# Mutating a minibinder against arsenate reductase ArsC

Our target is the arsenate reductase ArsC from Methanoregula.

Target sequence: MKTVLFICSFNSVRSQIAEGLLNTRCPDRYRAFSAGVAPGGLSPHAVAVMDDVGIDISLQKSKKLTVFSTTRFDYIITMCDHVKLAAATSFPSGGTRVHRHFDTPSEVREDKTAILTDFRTLRDDIDAWLTKIFPDCPKQGT

Starting binder: SSLEEEKKKAEKLVEDVFKQGLKLVEDYVKNIDKYKISDEELLESIEDLFEPIKTEFKGNPEVKKLLRKLKKEAMKEIKEELKKLKKKAKQ

Modelled complex:
Amino acid sequence: MKTVLFICSFNSVRSQIAEGLLNTRCPDRYRAFSAGVAPGGLSPHAVAVMDDVGIDISLQKSKKLTVFSTTRFDYIITMCDHVKLAAATSFPSGGTRVHRHFDTPSEVREDKTAILTDFRTLRDDIDAWLTKIFPDCPKQGT
Amino acid sequence: SSLEEEKKKAEKLVEDVFKQGLKLVEDYVKNIDKYKISDEELLESIEDLFEPIKTEFKGNPEVKKLLRKLKKEAMKEIKEELKKLKKKAKQ
Repeated sequence: MKTVLFICSFNSVRSQIAEGLLNTRCPDRYRAFSAGVAPGGLSPHAVAVMDDVGIDISLQKSKKLTVFSTTRFDYIITMCDHVKLAAATSFPSGGTRVHRHFDTPSEVREDKTAILTDFRTLRDDIDAWLTKIFPDCPKQGT
Repeated sequence: SSLEEEKKKAEKLVEDVFKQGLKLVEDYVKNIDKYKISDEELLESIEDLFEPIKTEFKGNPEVKKLLRKLKKEAMKEIKEELKKLKKKAKQ
């Protein structure tokens, strides 16, 4: 069992989706966690689009990196450009470092259908990316 | 490492954390209704990013003094930028 920490700025969307996807895809090989520089709160839109694919992330928590200050991870994965240094300084030793920037879609539009479409695209992009990082995780229905 | 090399390293790390703080403030204000944290919680979270830097130079009193000064200046500018961006967003 290998441990994985996904990091984004606010731990609201990107890292929460990644945590849910990996824990569902590969529970026998990987145990995923997530954190942010600041705990911005779990996005209801992230919960909704994960529910669309049968993954319940509604009990996941938005949390600061400091809750993991004494934890060692096999993978430290950063999901936005400006948190790379925070991850390096907070976890100076151990772990494979992976980085890919994802933009978080706007949640302040009046068109809620457009918001959910953008969140579904982000979810699918993260899912495709996880396939590349963790090739030993078979896709559902291989 | 010489004292001057350690001071330069500390200054670069502070500058990098400062830039991260500015990006977080920008994102926070752009999406003010999205995030369920207060301005104070955001600023505390950014300030916490300086703690690993302070630990790295714990055995060097001159660098620790420099870091305290640089952190204070960086946090002042981050707080000012937060106020500026929030005022601009309401206009």

Every structure and change in binding we discuss is a computational prediction, not an observation.

## Aspartate 27 to glutamate, leucine 49 to glutamine

We begin with one mutation in each of the binder's first two helices, and the variant ranks better. Glu27 lies against the target's Phe10, as aspartate does. Gln49 keeps leucine's contact with target Val37 but gives up Ala86. The longer acid may reach the surface more comfortably, though we cannot separate the two effects. This becomes our parent, the design we mutate from.

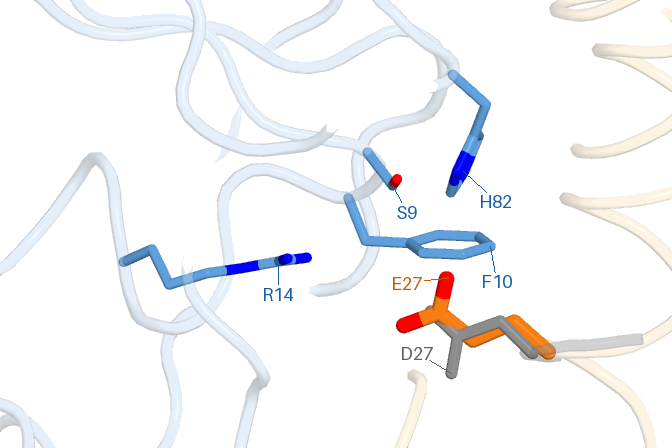
Aspartate 27 to glutamate beside target Ser9, Phe10, Arg14 and His82, with the old side chain gray, the new one orange and the target blue. These views use one predicted model apiece and draw its polar contacts as dashes; the discussion ignores those that don't recur across predictions.

## Tyrosine 35 to glutamine, aspartate 48 to tryptophan

The calculation strongly disfavors this pair. In the parent, Tyr35, on the loop between those helices, rests on target Phe10 and Gly40, while Asp48, in helix 2, forms a salt bridge with target Lys64. The variant cannot be placed reliably, so its contacts are unknown.

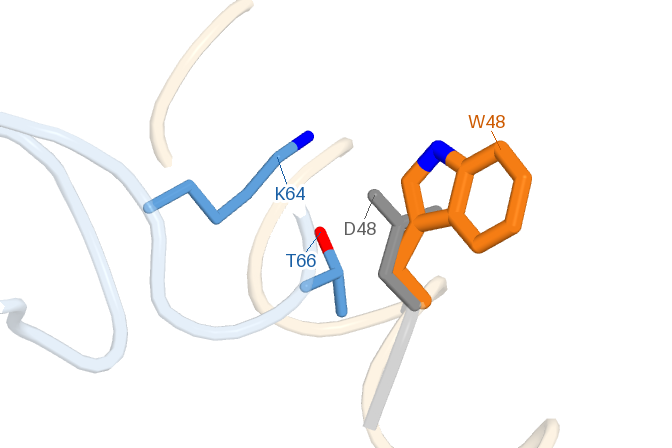
Aspartate 48 to tryptophan, overlaid on the parent's pose, near target Lys64 and Thr66.

## Tyrosine 35 to glutamine, lysine 36 to arginine

Pair that glutamine with a neighboring arginine instead, and the variant ranks worse than the parent. Arg36 hydrogen-bonds to the target backbone at Gly40 and Gly41 and forms a salt bridge with Glu107, but binder Lys34 loses its own bridge there. Gln35 finds no lasting partner, and the gains apparently cannot replace the ring's packing.

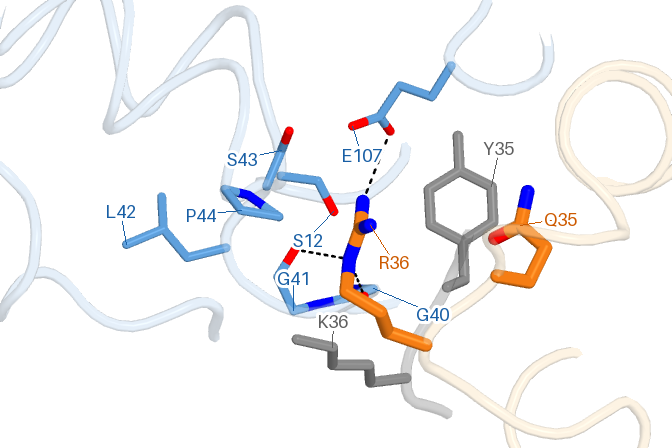
Tyrosine 35 to glutamine and lysine 36 to arginine, with target Ser12, Gly40 through Pro44, and Glu107.

## Aspartate 16 to valine, tyrosine 35 to threonine

This variant is far inferior by the score. Val16, in helix 1, touches target Leu85 just as aspartate does. Thr35, however, lets go of target Phe10 and Gly40, probably because it is too short to span the gap.

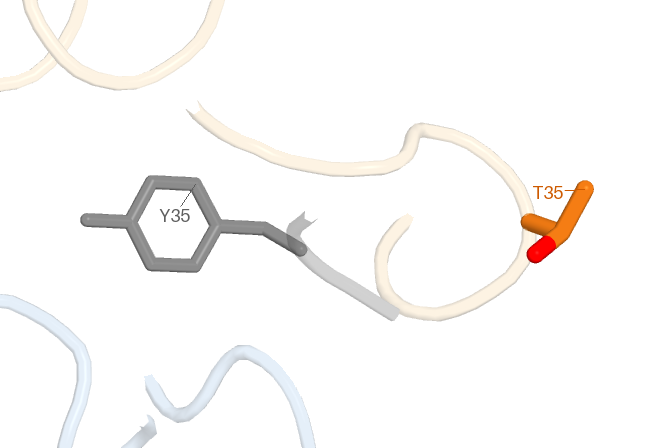
Tyrosine 35 to threonine, with the parent overlaid on the variant's pose.

## Aspartate 48 to tyrosine, proline 52 to alanine

With both mutations in helix 2, the design ranks much worse. Tyr48 trades the salt bridge to target Lys64 for contact with Thr66. Ala52 only grazes target Thr89, where proline covers Thr89 and Ser90. Losing either the charge pair or the packing could matter.

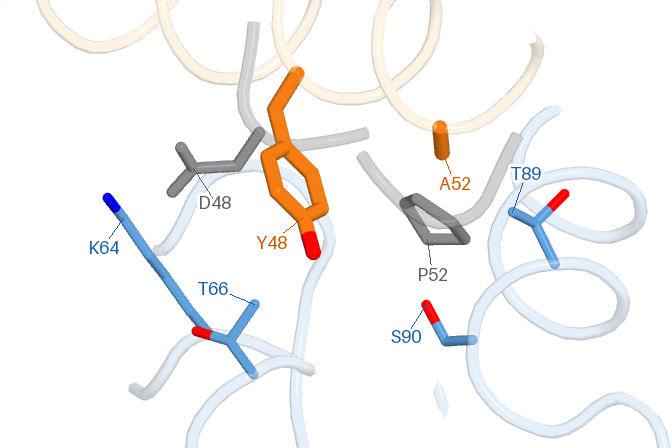
Aspartate 48 to tyrosine and proline 52 to alanine, with target Lys64, Thr66, Thr89 and Ser90.

## Tyrosine 35 to phenylalanine, aspartate 48 to methionine

This combination is heavily disfavored by the calculation. Notice that Phe35 still sits on target Phe10 and Gly40, whereas uncharged Met48 abandons target Lys64. That points toward the missing acid, although tyrosine's hydroxyl and the binder's Lys34 salt bridge disappear too.

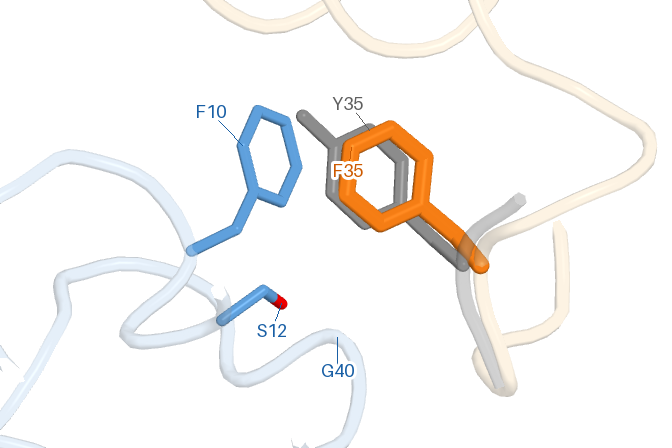
Tyrosine 35 to phenylalanine beside target Phe10, Ser12 and Gly40.

## Leucine 24 to tyrosine, lysine 36 to isoleucine

Here the variant ranks far worse. The parent's Leu24, in helix 1, nestles against target Phe10 and Val37, and its Lys36 makes a backbone hydrogen bond with target Gly40. Tyrosine might crowd leucine's site, but we have no trustworthy arrangement of the complex to check.

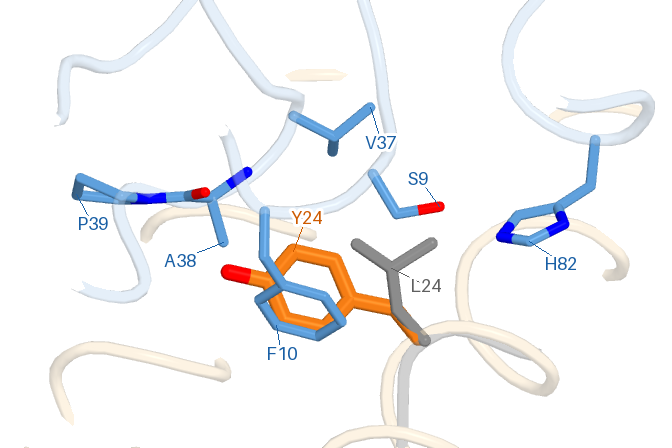
Leucine 24 to tyrosine, overlaid on the parent's pose, near target Phe10, Val37 and His82.

## Glutamine 20 to phenylalanine, glutamine 49 to leucine

Adding a ring to helix 1 while restoring the original leucine is greatly inferior by the score. Gln20 touches only target His82; Phe20 adds Val37 and Val83. Binder position 49 stays on target Val37. The contacts do not explain the drop.

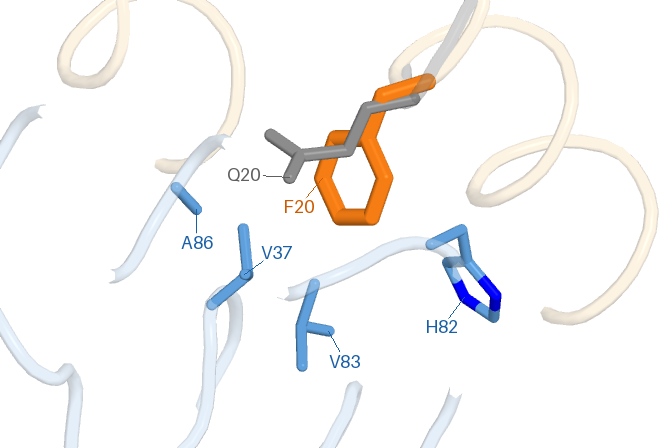
Glutamine 20 to phenylalanine among target Val37, His82, Val83 and Ala86.

## Aspartate 16 to arginine, proline 52 to glycine

The calculation disfavors these mutations. Arg16 keeps the contact with target Leu85, but Gly52, lacking a side chain, loses target Thr89 and Ser90. As with alanine, we may be seeing the cost of removing proline's packing.

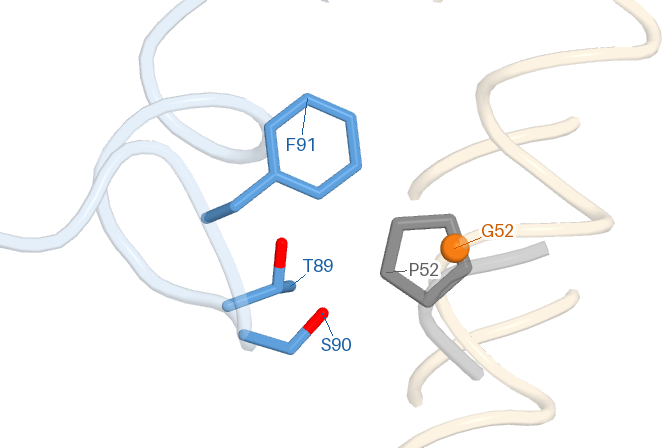
Proline 52 to glycine beside target Thr89, Ser90 and Phe91.

## Glutamine 20 to tryptophan, lysine 36 to isoleucine

This pair ranks much worse. Trp20 stays on target His82, hydrogen-bonds to its backbone, and adds Val37 and Ala86. Ile36 preserves the backbone bond to target Gly40 and picks up Gly41. Again, the added contacts leave the result unexplained.

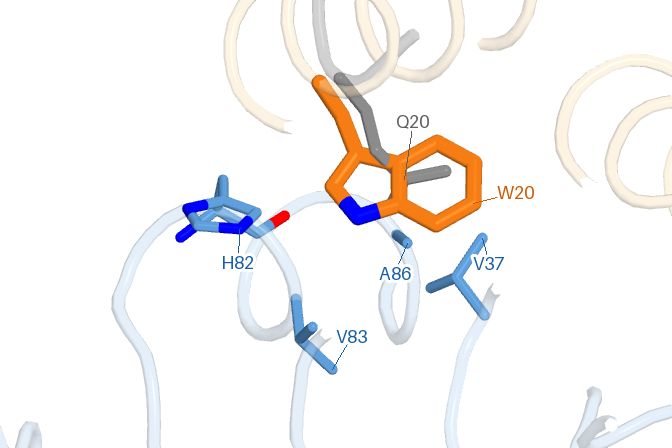
Glutamine 20 to tryptophan among target Val37, His82, Val83 and Ala86.

## Tyrosine 35 to arginine, proline 52 to alanine

By the score, this variant is inferior. Arg35 holds on to target Phe10 and hydrogen-bonds to Ser12, but leaves Gly40. Ala52 scarcely reaches target Thr89, and binder Lys34 loses its salt bridge. The new hydrogen bond seems insufficient compensation.

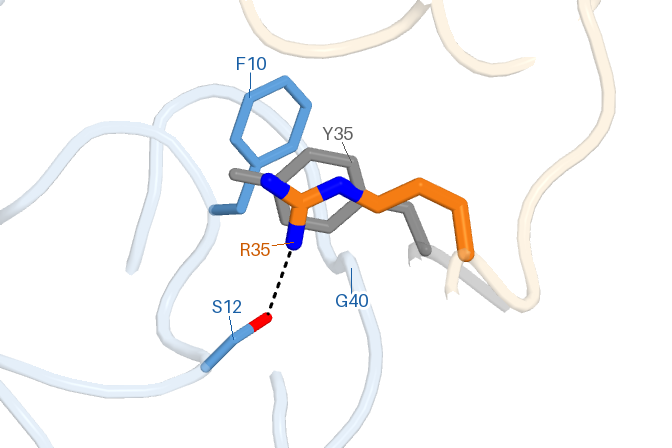
Tyrosine 35 to arginine beside target Phe10, Ser12 and Gly40.

## Lysine 36 to methionine, isoleucine 37 to glutamine

These adjacent loop mutations rank worse. Met36 retains the backbone bond to target Gly40 and adds Gly41. Gln37 shifts from target Pro39 to Gly40, and binder Leu42 comes off target Phe10. A polar amide may suit this nonpolar patch poorly.

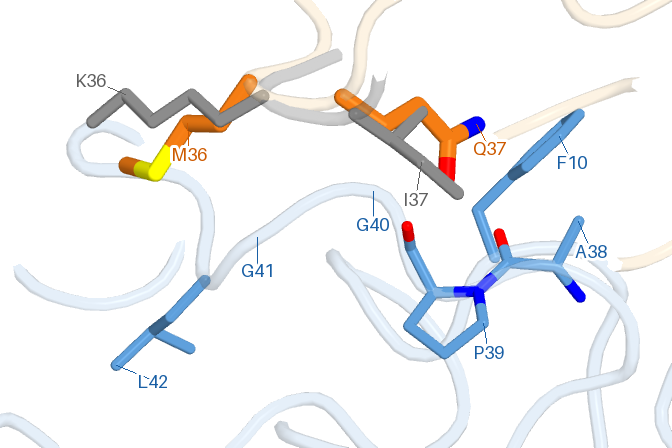
Lysine 36 to methionine and isoleucine 37 to glutamine, with target Phe10 and Ala38 through Leu42.

## Glutamine 20 to aspartate, lysine 34 to tyrosine

This variant is superior by the score. Asp20 remains against target His82. In the loop, Tyr34 gives up lysine's salt bridge to target Glu107, but lies against His45, Glu107 and Val108 and hydrogen-bonds to the Glu107 backbone. Binder Asn31 now bonds to that backbone too. The broad ring plausibly seats the loop better than a flexible lysine, though Asp20 may contribute. We carry both mutations forward as the new parent.

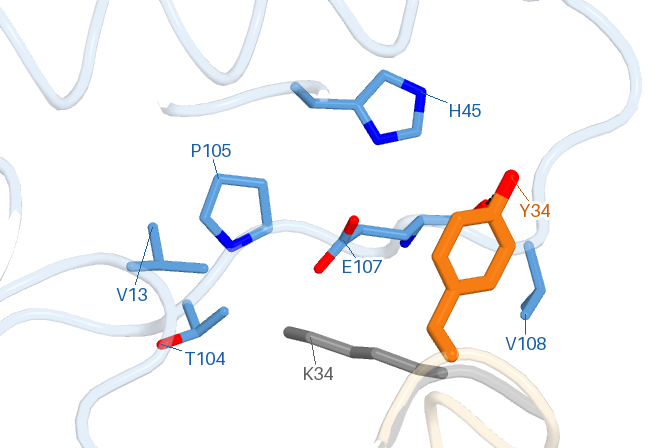
Lysine 34 to tyrosine near target His45, Pro105, Glu107 and Val108.

## Aspartate 16 to glutamine, isoleucine 37 to valine

The result ranks about level with our new parent. Gln16 reaches target Leu85, which aspartate now only brushes, but binder Val17 loses that contact. Val37 keeps target Pro39 and Gly40 and swaps Ala38 for Phe10. These look like even trades, and we keep the parent.

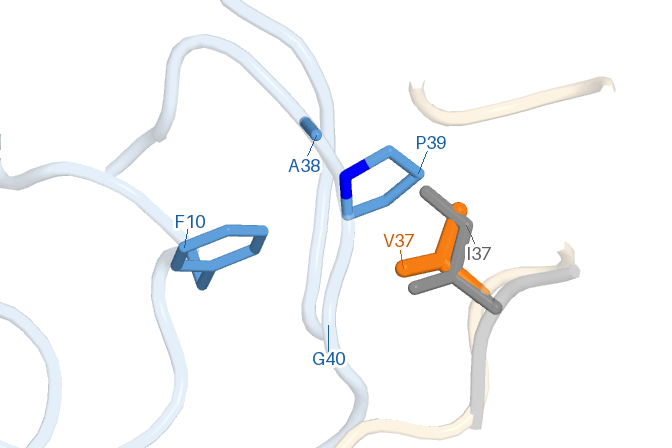
Isoleucine 37 to valine among target Phe10, Ala38, Pro39 and Gly40.

## Tyrosine 34 to phenylalanine, tyrosine 35 to methionine

The calculation has no real preference here. Phe34 loses the hydrogen bond to target Glu107 but keeps the ring's packing and adds Pro44. Met35 still covers target Phe10 and Gly40, though not Ser12. Packing may therefore matter more than either hydroxyl. The parent stays.

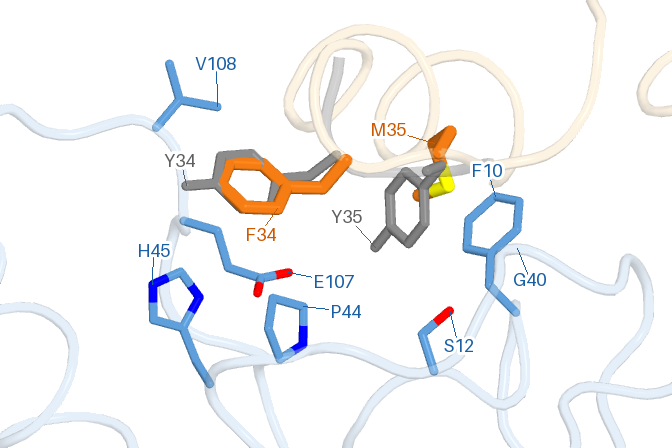
Tyrosine 34 to phenylalanine and tyrosine 35 to methionine, with target Phe10, Gly40, His45 and Glu107.

## Aspartate 16 to asparagine, aspartate 20 to glutamate

Together, these conservative mutations rank worse. Binder position 16 still hardly meets target Leu85. Glu20 extends beyond target His82 to hydrogen-bond with the backbone of Lys84, Leu85 and Ala86. Partly burying a charge can be costly, but the contacts themselves show no cause.

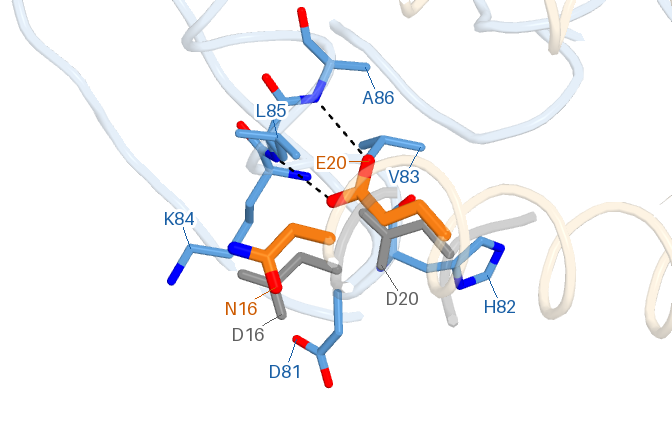
Aspartate 16 to asparagine and aspartate 20 to glutamate, along target Asp81 through Ala86.

## Asparagine 31 to tyrosine, lysine 36 to arginine

This loop variant is strongly disfavored by the calculation. Tyr31 touches target Ser106 but forfeits asparagine's hydrogen bond to the Glu107 backbone. Arg36 keeps its bond to target Gly40 and adds one to Leu42. Farther away, binder Val17 and Pro52 lose contacts, so the whole binder may sit differently.

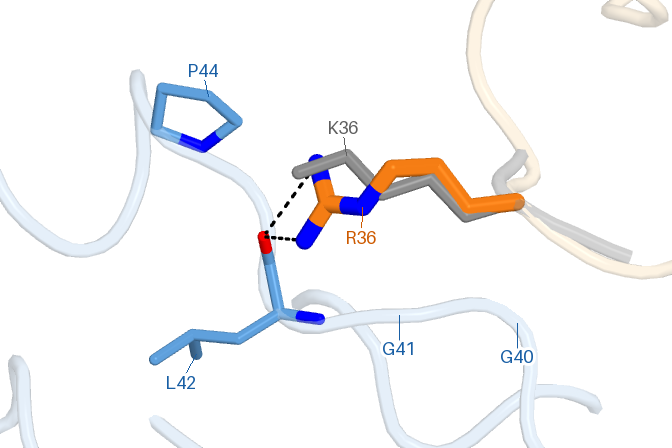
Lysine 36 to arginine beside target Gly40, Gly41, Leu42 and Pro44.

## Aspartate 20 to tyrosine, leucine 24 to tyrosine

Two rings, one helical turn apart, rank far worse. Tyr20 keeps target His82 and adds Leu85. Tyr24 gains target Val83 and a hydrogen bond to the His82 backbone, but loses leucine's contact with Phe10. This face of helix 1 seems to prefer smaller side chains.

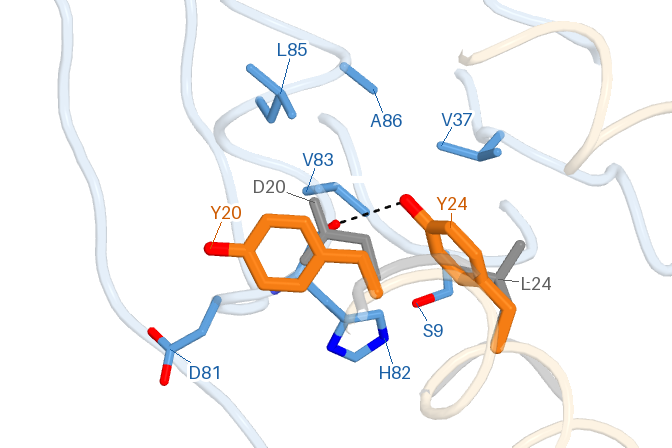
Aspartate 20 to tyrosine and leucine 24 to tyrosine, with target Ser9, Val37, His82 and Leu85.

## Glutamate 27 to asparagine, glutamine 49 to lysine

By the score, this pair is far inferior. In the current parent, Glu27 lies on target Phe10 and His82, hydrogen-bonds to Ser9 and His82, and forms a salt bridge with Arg14. Short, neutral Asn27 barely reaches this site. Lys49 keeps target Val37, so the lost network is the likelier cause, although the added positive charge could also hurt.

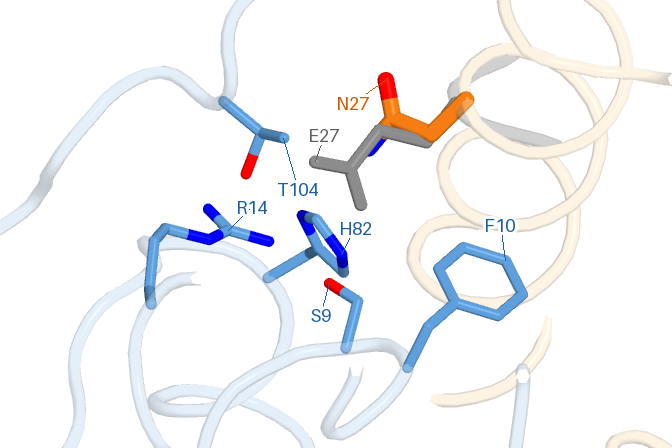
Glutamate 27 to asparagine among target Ser9, Phe10, Arg14, His82 and Thr104.

## What this target wants from a binder

Our best design combines aspartate 27 to glutamate, leucine 49 to glutamine, glutamine 20 to aspartate and lysine 34 to tyrosine. It ranks far better than the start, and its interface is predicted with confidence.

Final binder: SSLEEEKKKAEKLVEDVFKDGLKLVEEYVKNIDYYKISDEELLESIEDQFEPIKTEFKGNPEVKKLLRKLKKEAMKEIKEELKKLKKKAKQ

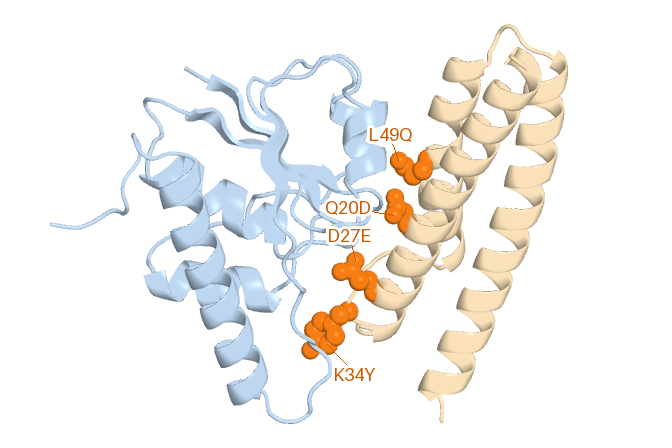
The final complex, with the target pale blue, the binder pale orange and side chains that differ from the start as orange spheres.

Because the mutations come in pairs, our lessons about single positions are inferences. The predictions favor two acids facing the target's positive charges: Glu27 at Arg14, and Asp48 at Lys64. They also favor surrounding target Phe10 and the nearby loop at Gly40 with nonpolar surface: leucine at binder position 24, tyrosine or perhaps methionine at 35, and isoleucine or valine at 37.

Near target His45 and Glu107, the preference is for an aromatic ring at binder position 34, with Asn31 bonding to the target backbone. Elsewhere on the binder, the predictions favor a compact Asp20 against target His82, Gln49 against Val37 and Pro52 against Thr89. Binder Lys36 engages through its backbone, yet every variant replacing it ranks worse.

What the predictions tell us to avoid is bulky rings at binder positions 20 and 24, short polar side chains at 35, trimming Pro52, and removing the acid at 27 or 48. Extra contacts alone do not promise stronger predicted binding.